# Fitting a nanobody to a helical face of an Asaia immunity protein

How can a binder cover exposed aromatic rings while also satisfying the charged groups and backbone atoms around them? That is the problem posed by a largely helical site on the Immunity protein 35 domain-containing protein from Asaia. Nonpolar surface rewards close packing, whereas polar groups that lose their water need new partners.

The target sequence, which may be one domain of the protein: MTFDDARAAVEFYLSRSDKPLQIVFEQEFESGWCFRYQSERFLKTHDPDDQLTGSVPLIVDRKTGKIRVCPTDSPLEDNLAYYARTGSFPRK

The starting nanobody (VHH): EVQLVESGGGLVQPGRSLTLSCAASGFSVSDWQMGWYRQAPGKQRELVAAIEYEKTTYADSVKGRFTISRDNAKNSIYLQMNSLRPEDTALYYCAALDFETPIMYWGQGTQVTVSS

Predicted starting complex, target first:
């Protein structure tokens, strides 16, 4: 599985939203890729009322192709390292 | 086993039309988000059209020219491409997203070449 495959999968997943969303951050890690996204409207207007709040990082597992929601109750790098070691995210 | 098989690609002249088909097996096309991507040499793969239930989405570059459709009885999706331009030249992929896992599946692609 390539980065282009992973990015396209996340893009397709996000296209289900009634609000147009855009990927704004991509990061490779040991088990795949991590993505963050934001409202397209906010990116154009910079109006705080348009800003998507409560969004969570999405990862794509390089081996399985699965899209997973990354928790935000710990630092991103800690959660990604845990995932790389165990194949899942910590429960809290 | 999930499979997606594209067909209908070929060489066509600018301004002509072409219909792509994607036959699915291992799942029902009515249950998943389905779509078409394309990739030209040296470019990123880009979403062309998507269909989920009653909602359709199109890339700006193809709006008004391309139409995605679904036939549940044949378990297939289609891309009707009208007013083709040389910049539509690409390898076209059928794509499917399983909401439960979720995992995205790809076909092998069908080549569309628009040239004089």
């Amino acid at each position: 599985m390539t980065f282009d495959d992973a990015r396209a999968a996340v893009e397709f997943y996000l296209s289900r939203s009634d609000k147009p969303l855009q990927i704004v951050f991509e990061q490779e890690f040991e088990s795949g890729w991590c993505f963050r996204y934001q409202s397209e409207r906010f990116l154009k207007t910079h109006d705080p009322d348009d800003q998507l709040t409560g969004s969570v990082p999405l990862i794509v597992d390089r081996k399985t192709g699965k899209i997973r929601v990354c928790p935000t109750d710990s630092p991103l790098e800690d959660n990604l390292a845990y995932y790389a070691r165990t194949g899942s995210f910590p429960r809290k | 086993e999930v499979q997606l098989v594209e067909s209908g690609g070929g060489l066509v002249q600018p301004g002509r039309s072409l219909t792509l088909s994607c036959a699915a097996s291992g799942f029902s096309v009515s249950d998943w988000q389905m779509g078409w991507y394309r990739q030209a040499p040296g470019k990123q793969r880009e979403l062309v059209a998507a269909i989920e239930y009653e909602k359709t989405t199109y890339a700006d570059s193809v709006k008004g020219r391309f139409t995605i459709s679904r036939d549940n009885a044949k378990n297939s999706i289609y891309l009707q491409m009208n007013s083709l331009r040389p910049e539509d030249t690409a390898l076209y992929y059928c794509a499917a997203l399983d909401f439960e896992t979720p995992i995205m599946y790809w076909g092998q692609g069908t080549q569309v070449t628009v040239s004089s």

All structures and binding outcomes here come from computation, not experiment. Residues are numbered sequentially along each chain, not by an antibody scheme.

At the start, binder residues Q33, Y37, L47, A50, L97 and M104 gather around target F12, while binder R45 and E52 form salt bridges with target D5 and R16, respectively. Each design mutates the baseline, meaning the best nanobody so far.

## Design 1: position 53

The mutation is Y to G at position 53, in CDR2, where the tyrosine makes no lasting contact with the target. The change is predicted to be advantageous, and G53 enters the baseline. Glycine has no regular partner either, so contacts do not explain the gain. Its flexibility may help the loop settle.

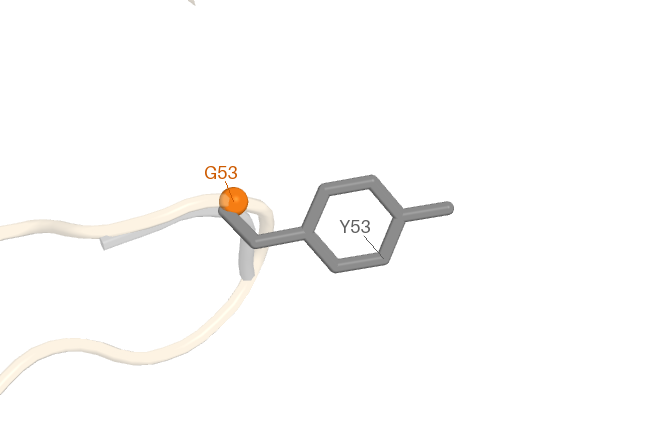
Y to G at position 53, with the old side chain gray and the new residue orange; target residues, blue in other close-ups, are too distant to appear. Throughout, dashed lines are the polar contacts of just the one model drawn; the text follows the consensus of the predictions, so the two can differ.

## Design 2: position 97

In CDR3, L97 rests against target F12 and Y13, and this design changes L to W at position 97. Computed binding goes down sharply, so leucine stays. The variant cannot be placed reliably on the target, possibly because the indole is too large for the space beside those rings.

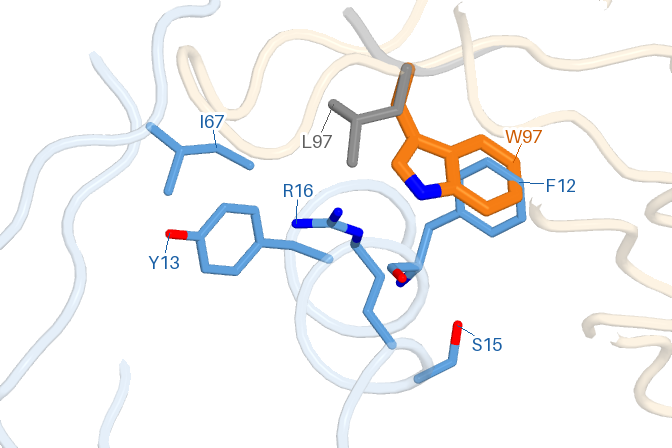
L to W at position 97, overlaid on the earlier pose, with target F12, Y13, S15, R16 and I67.

## Design 3: position 97

Changing L to I at position 97 alters the same contact with target F12 and Y13 without adding volume. This variant is expected to be a weaker binder and is set aside. No dependable binding geometry emerges. Isoleucine branches closer to the backbone, which suggests that shape matters here as well as hydrophobicity.

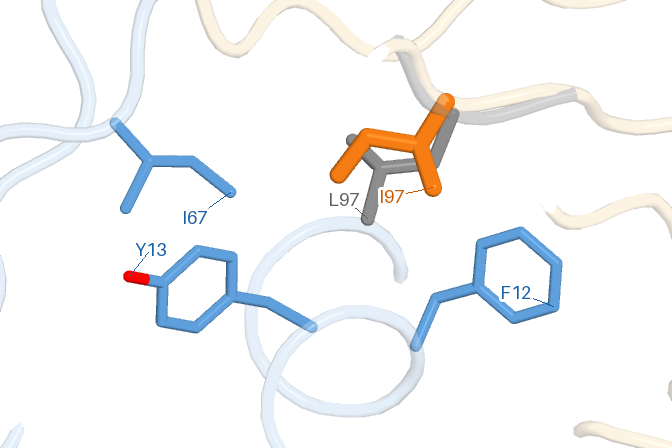
L to I at position 97, beside target F12, Y13 and I67.

## Design 4: position 35

G35 in CDR1 only grazes target F12. Mutating G to W at position 35 is predicted to be severely damaging, and glycine is kept. The modelled complex is too uncertain to assign contacts. A plausible reading is that glycine leaves room for the target ring, and tryptophan fills it.

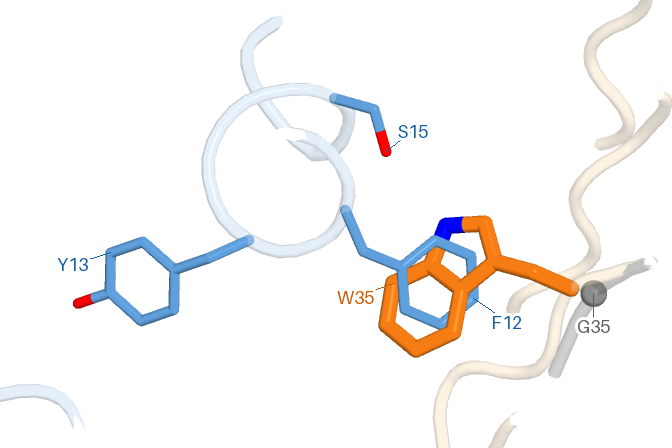
G to W at position 35, overlaid on the earlier pose, with target F12, Y13 and S15.

## Design 5: position 102

Here the mutation is P to D at position 102, in CDR3. The proline lies against target I67, a strand residue, and their backbones share a hydrogen bond. The predicted effect is strongly negative, leaving the baseline unchanged. The variant's placement is unresolved, though burying a carboxylate beside nonpolar side chains would probably be costly.

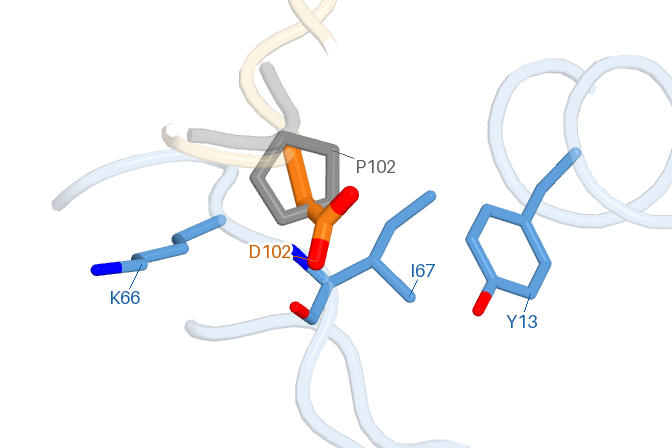
P to D at position 102, near target Y13, K66 and I67.

## Design 6: position 55

K55 in CDR2 forms a salt bridge with target D18. With K to L at position 55, computed binding goes down, so lysine remains. Leucine finds no persistent partner on the target, and the lost charge pair is the likely cause.

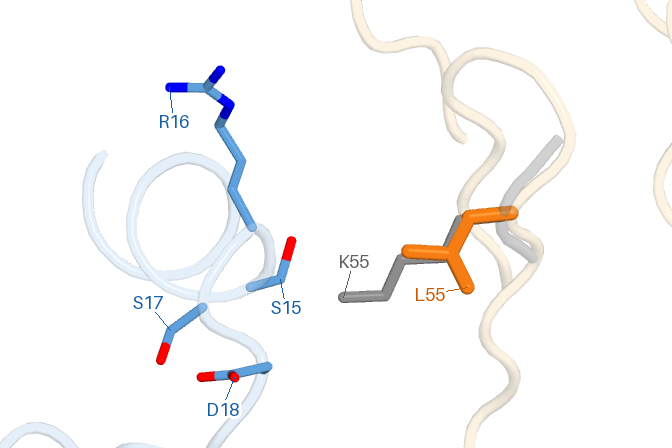
K to L at position 55, with target S15, R16, S17 and D18.

## Design 7: position 104

This design changes M to H at position 104, where the CDR3 methionine covers target A9 and F12. The result is expected to be a much weaker binder and is dropped. No trustworthy arrangement of the complex is found. A rigid, polar ring may be unable to follow a surface that flexible methionine fits.

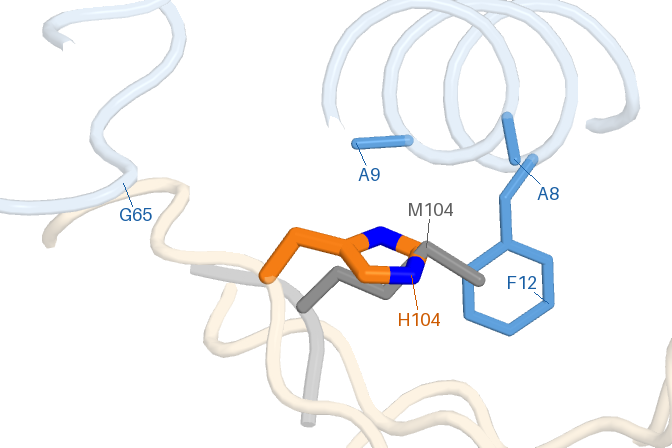
M to H at position 104, among target A8, A9, F12 and G65.

## Design 8: positions 99 and 102

Two CDR3 mutations come together: F to L at position 99 and P to N at position 102. F99 leans on target Y13 and R16, while P102 has its packing and backbone bond with target I67. Computed binding goes up, and both mutations join the baseline.

L99 touches target R16 but no longer Y13. N102 keeps the backbone pairing, adds a hydrogen bond to the backbone of target I67, and lies against target Y13 and I67. Elsewhere, binder Y37 gains a hydrogen bond to the backbone of target F12, and binder A95 meets that same residue. A neutral amide may suit this strand better than aspartate's charge, but the gain cannot be assigned to either mutation alone.

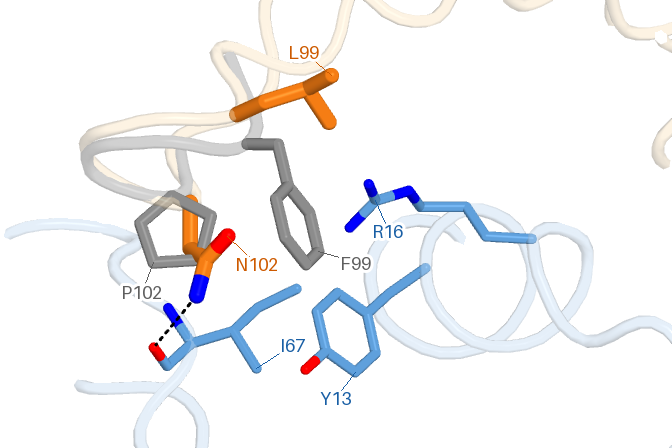
F to L at position 99 and P to N at position 102, with target Y13, R16 and I67.

## Design 9: position 34

M34 in CDR1 makes only glancing contact with target F12. Exchanging M to I at position 34 is predicted to be tolerated, with essentially no change, and the baseline keeps methionine. Isoleucine is equally peripheral, although binder A95 loses its contact with target F12. This side chain probably contributes little to the interface.

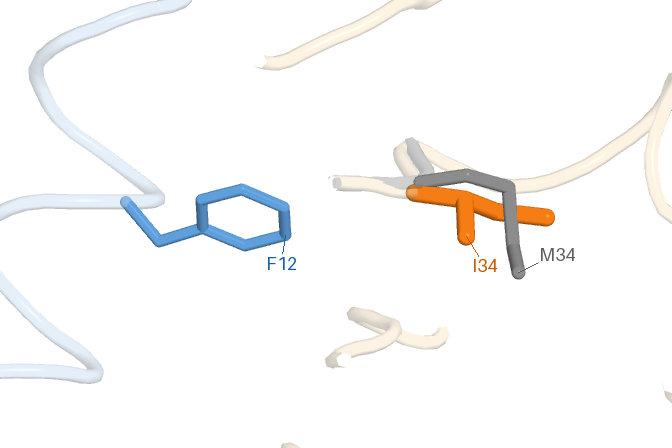
M to I at position 34, with target F12.

## Design 10: position 55

In the current baseline, K55 pairs with target D18 and hydrogen bonds to the backbone of target S15, R16 and S17. For K to S at position 55, the predicted effect is strongly negative, and lysine is retained. Serine makes no sustained contact, presumably because it lacks both the reach and the charge.

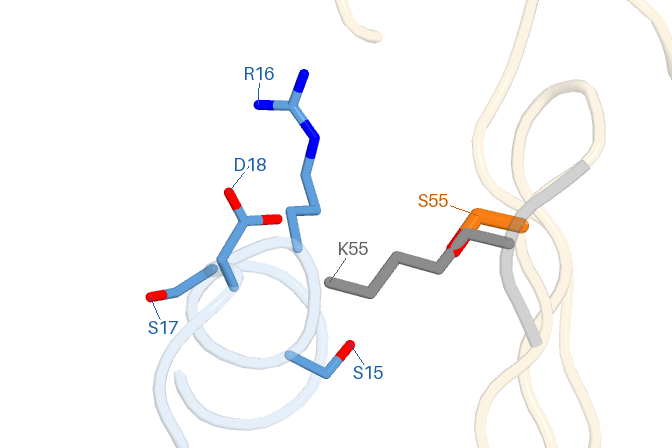
K to S at position 55, alongside target S15, R16, S17 and D18.

## Design 11: position 33

The mutation is Q to P at position 33, in CDR1. Glutamine sits against target F12 and R16 and hydrogen bonds to target S15 and the F12 backbone. The change is predicted to be damaging and is not kept.

Proline preserves the packing but not the hydrogen bonds. Binder K55 also loses its salt bridge with target D18, and binder A95 and L99 part from target F12 and R16, respectively. Polar bonds at position 33 may therefore help align the wider interface.

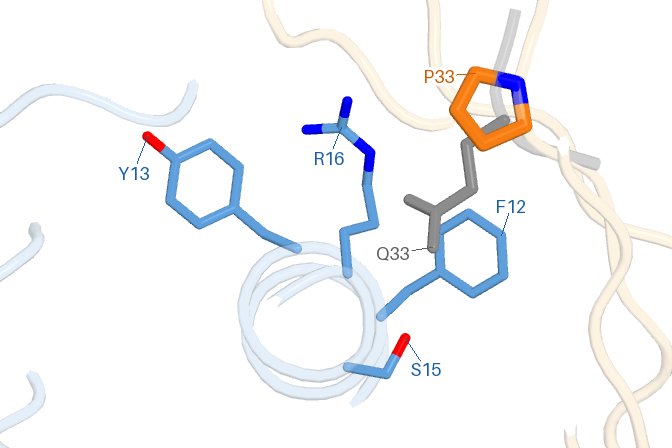
Q to P at position 33, near target F12, Y13, S15 and R16.

## Design 12: position 52

E52 in CDR2 forms a salt bridge with target R16. After E to F at position 52, computed binding goes down steeply, so glutamate stays. The variant has no well-defined bound position. Phenylalanine cannot balance the arginine's charge, which probably accounts for much of the loss.

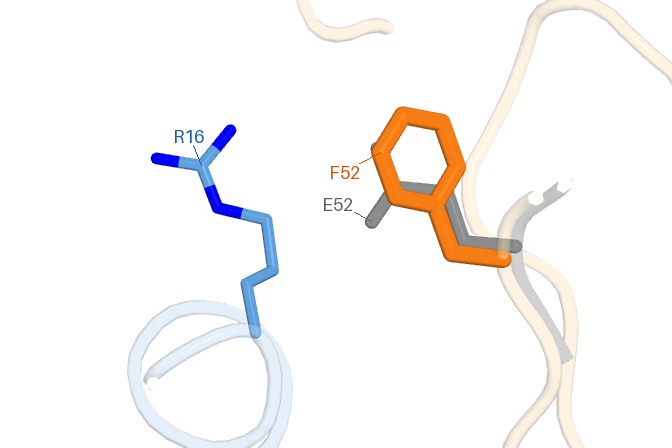
E to F at position 52, beside target R16.

## Design 13: position 33

Changing Q to F at position 33 replaces the amide that bonds to target S15 and the F12 backbone with an aromatic ring. The variant is expected to be a far weaker binder, and the baseline stands. Its contacts cannot be read with confidence. Like proline, phenylalanine lacks side-chain hydrogen bonding groups, and its bulk may add crowding.

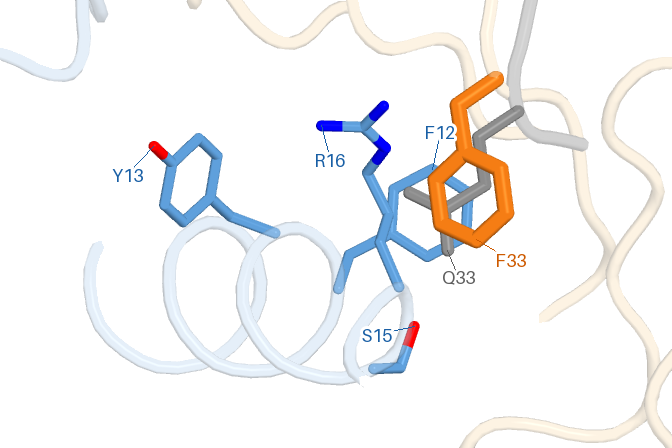
Q to F at position 33, with target F12, Y13, S15 and R16.

## Design 14: position 55

This design makes K to Y at position 55, where lysine engages target D18 and the preceding backbone. The mutation is predicted to be highly damaging and is discarded. No convincing complex is obtained. Taken with leucine and serine, the result suggests that neither bulk nor a hydroxyl replaces a positive charge on a long chain.

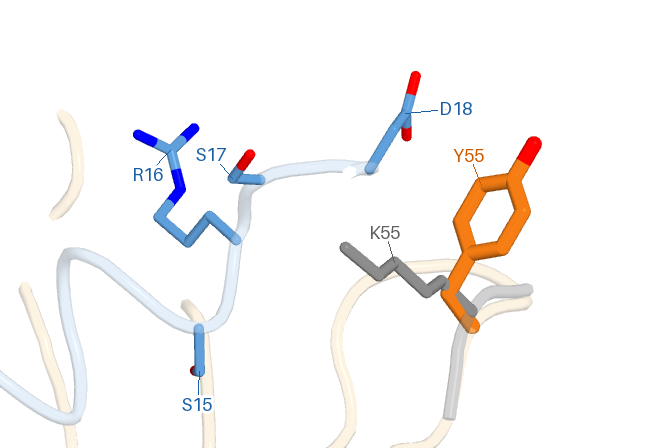
K to Y at position 55, near target S15, R16, S17 and D18.

## Design 15: position 97

With L to N at position 97, an amide replaces the leucine that spans target F12 and Y13. The predicted effect is negative, so L97 remains.

Asparagine touches only target F12. Binder A95 loses that same partner, and binder N102 loses its packing and backbone pairing with target I67. New contacts, binder L47 against target E11 and a salt bridge from binder D60 to target K44, apparently fail to compensate. With the tryptophan and isoleucine results, this implies a need for leucine's size, shape and nonpolar character together.

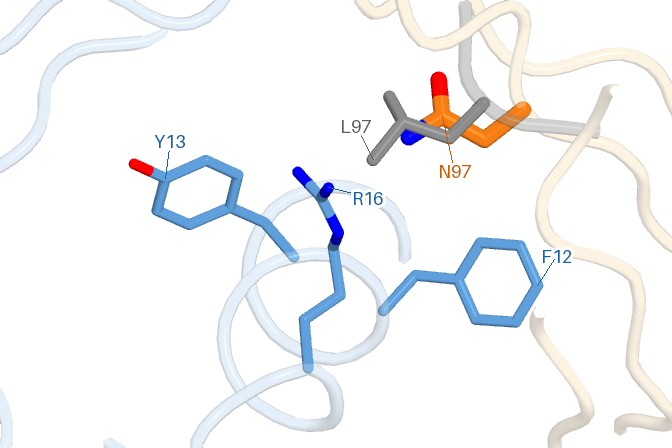
L to N at position 97, with target F12, Y13 and R16.

## Design 16: position 99

L99 lies against target R16, and the mutation is L to Q at position 99. Computed binding goes down substantially, and leucine is kept. Glutamine hydrogen bonds to target R16 in place of the packing, while binder A50 loses contact with target F12. The new bond must compete with water and may be worth less than covering the arginine.

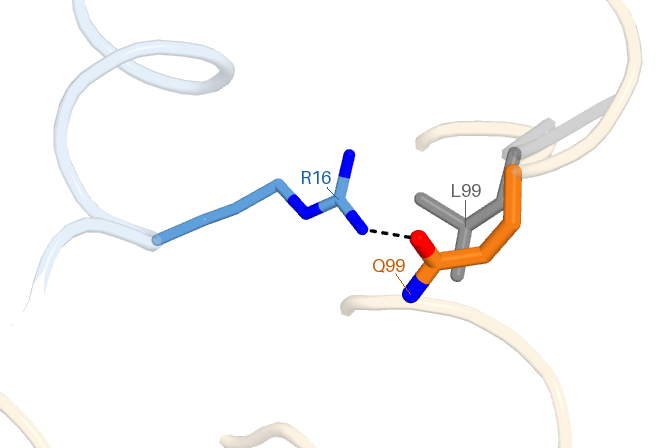
L to Q at position 99, next to target R16.

## Design 17: position 33

Here the change is Q to H at position 33, where glutamine contacts target F12 and R16 and bonds to target S15 and the F12 backbone. The predicted effect is positive, and H33 enters the baseline.

Histidine reproduces these interactions, while binder A50 loses contact with target F12, so contacts alone do not explain the gain. The imidazole may hold its polar atoms more rigidly than glutamine does, while supplying bonds that proline and phenylalanine cannot.

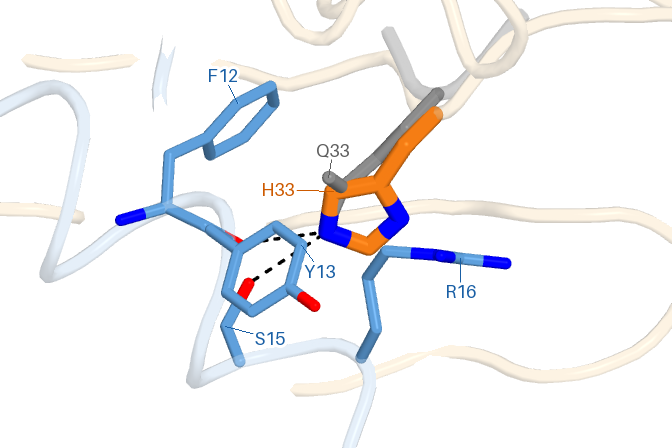
Q to H at position 33, among target F12, Y13, S15 and R16.

## What the target asks of a binder

Design 17 is the best overall, carrying G53, L99, N102 and H33. It is expected to be a much stronger binder than the start, although its modelled interface is only moderately certain.

Its sequence: EVQLVESGGGLVQPGRSLTLSCAASGFSVSDWHMGWYRQAPGKQRELVAAIEGEKTTYADSVKGRFTISRDNAKNSIYLQMNSLRPEDTALYYCAALDLETNIMYWGQGTQVTVSS

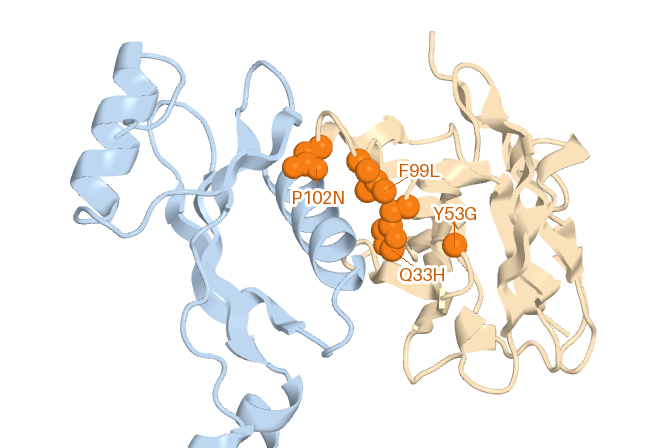
The whole final complex, with the target pale blue, the binder pale orange and the side chains that differ from the start as orange spheres.

The predictions favor a closely fitted, mostly nonpolar surface around target F12. Binder L97 and M104 supply it together with A95 and framework Y37 and L47, while G35 appears to leave room. Binder R45, I103 and W106 extend the modelled interface to target D5, K66 and A8, respectively, though no mutation tests them.

Around that center, the predictions favor a hydrogen-bonding side chain at binder position 33, preferably histidine, along with E52 opposite target R16 and K55 reaching target D18. Binder L99 against target R16 and neutral N102 along target I67 are favored as a pair, and G53 is favored without a direct contact.

They argue against tryptophan at binder positions 35 and 97, altered branching at 97, polar replacements at 97, 99 and 104, and a negative charge at 102. They also disfavor giving up the hydrogen bonds at 33 or the charges at 52 and 55.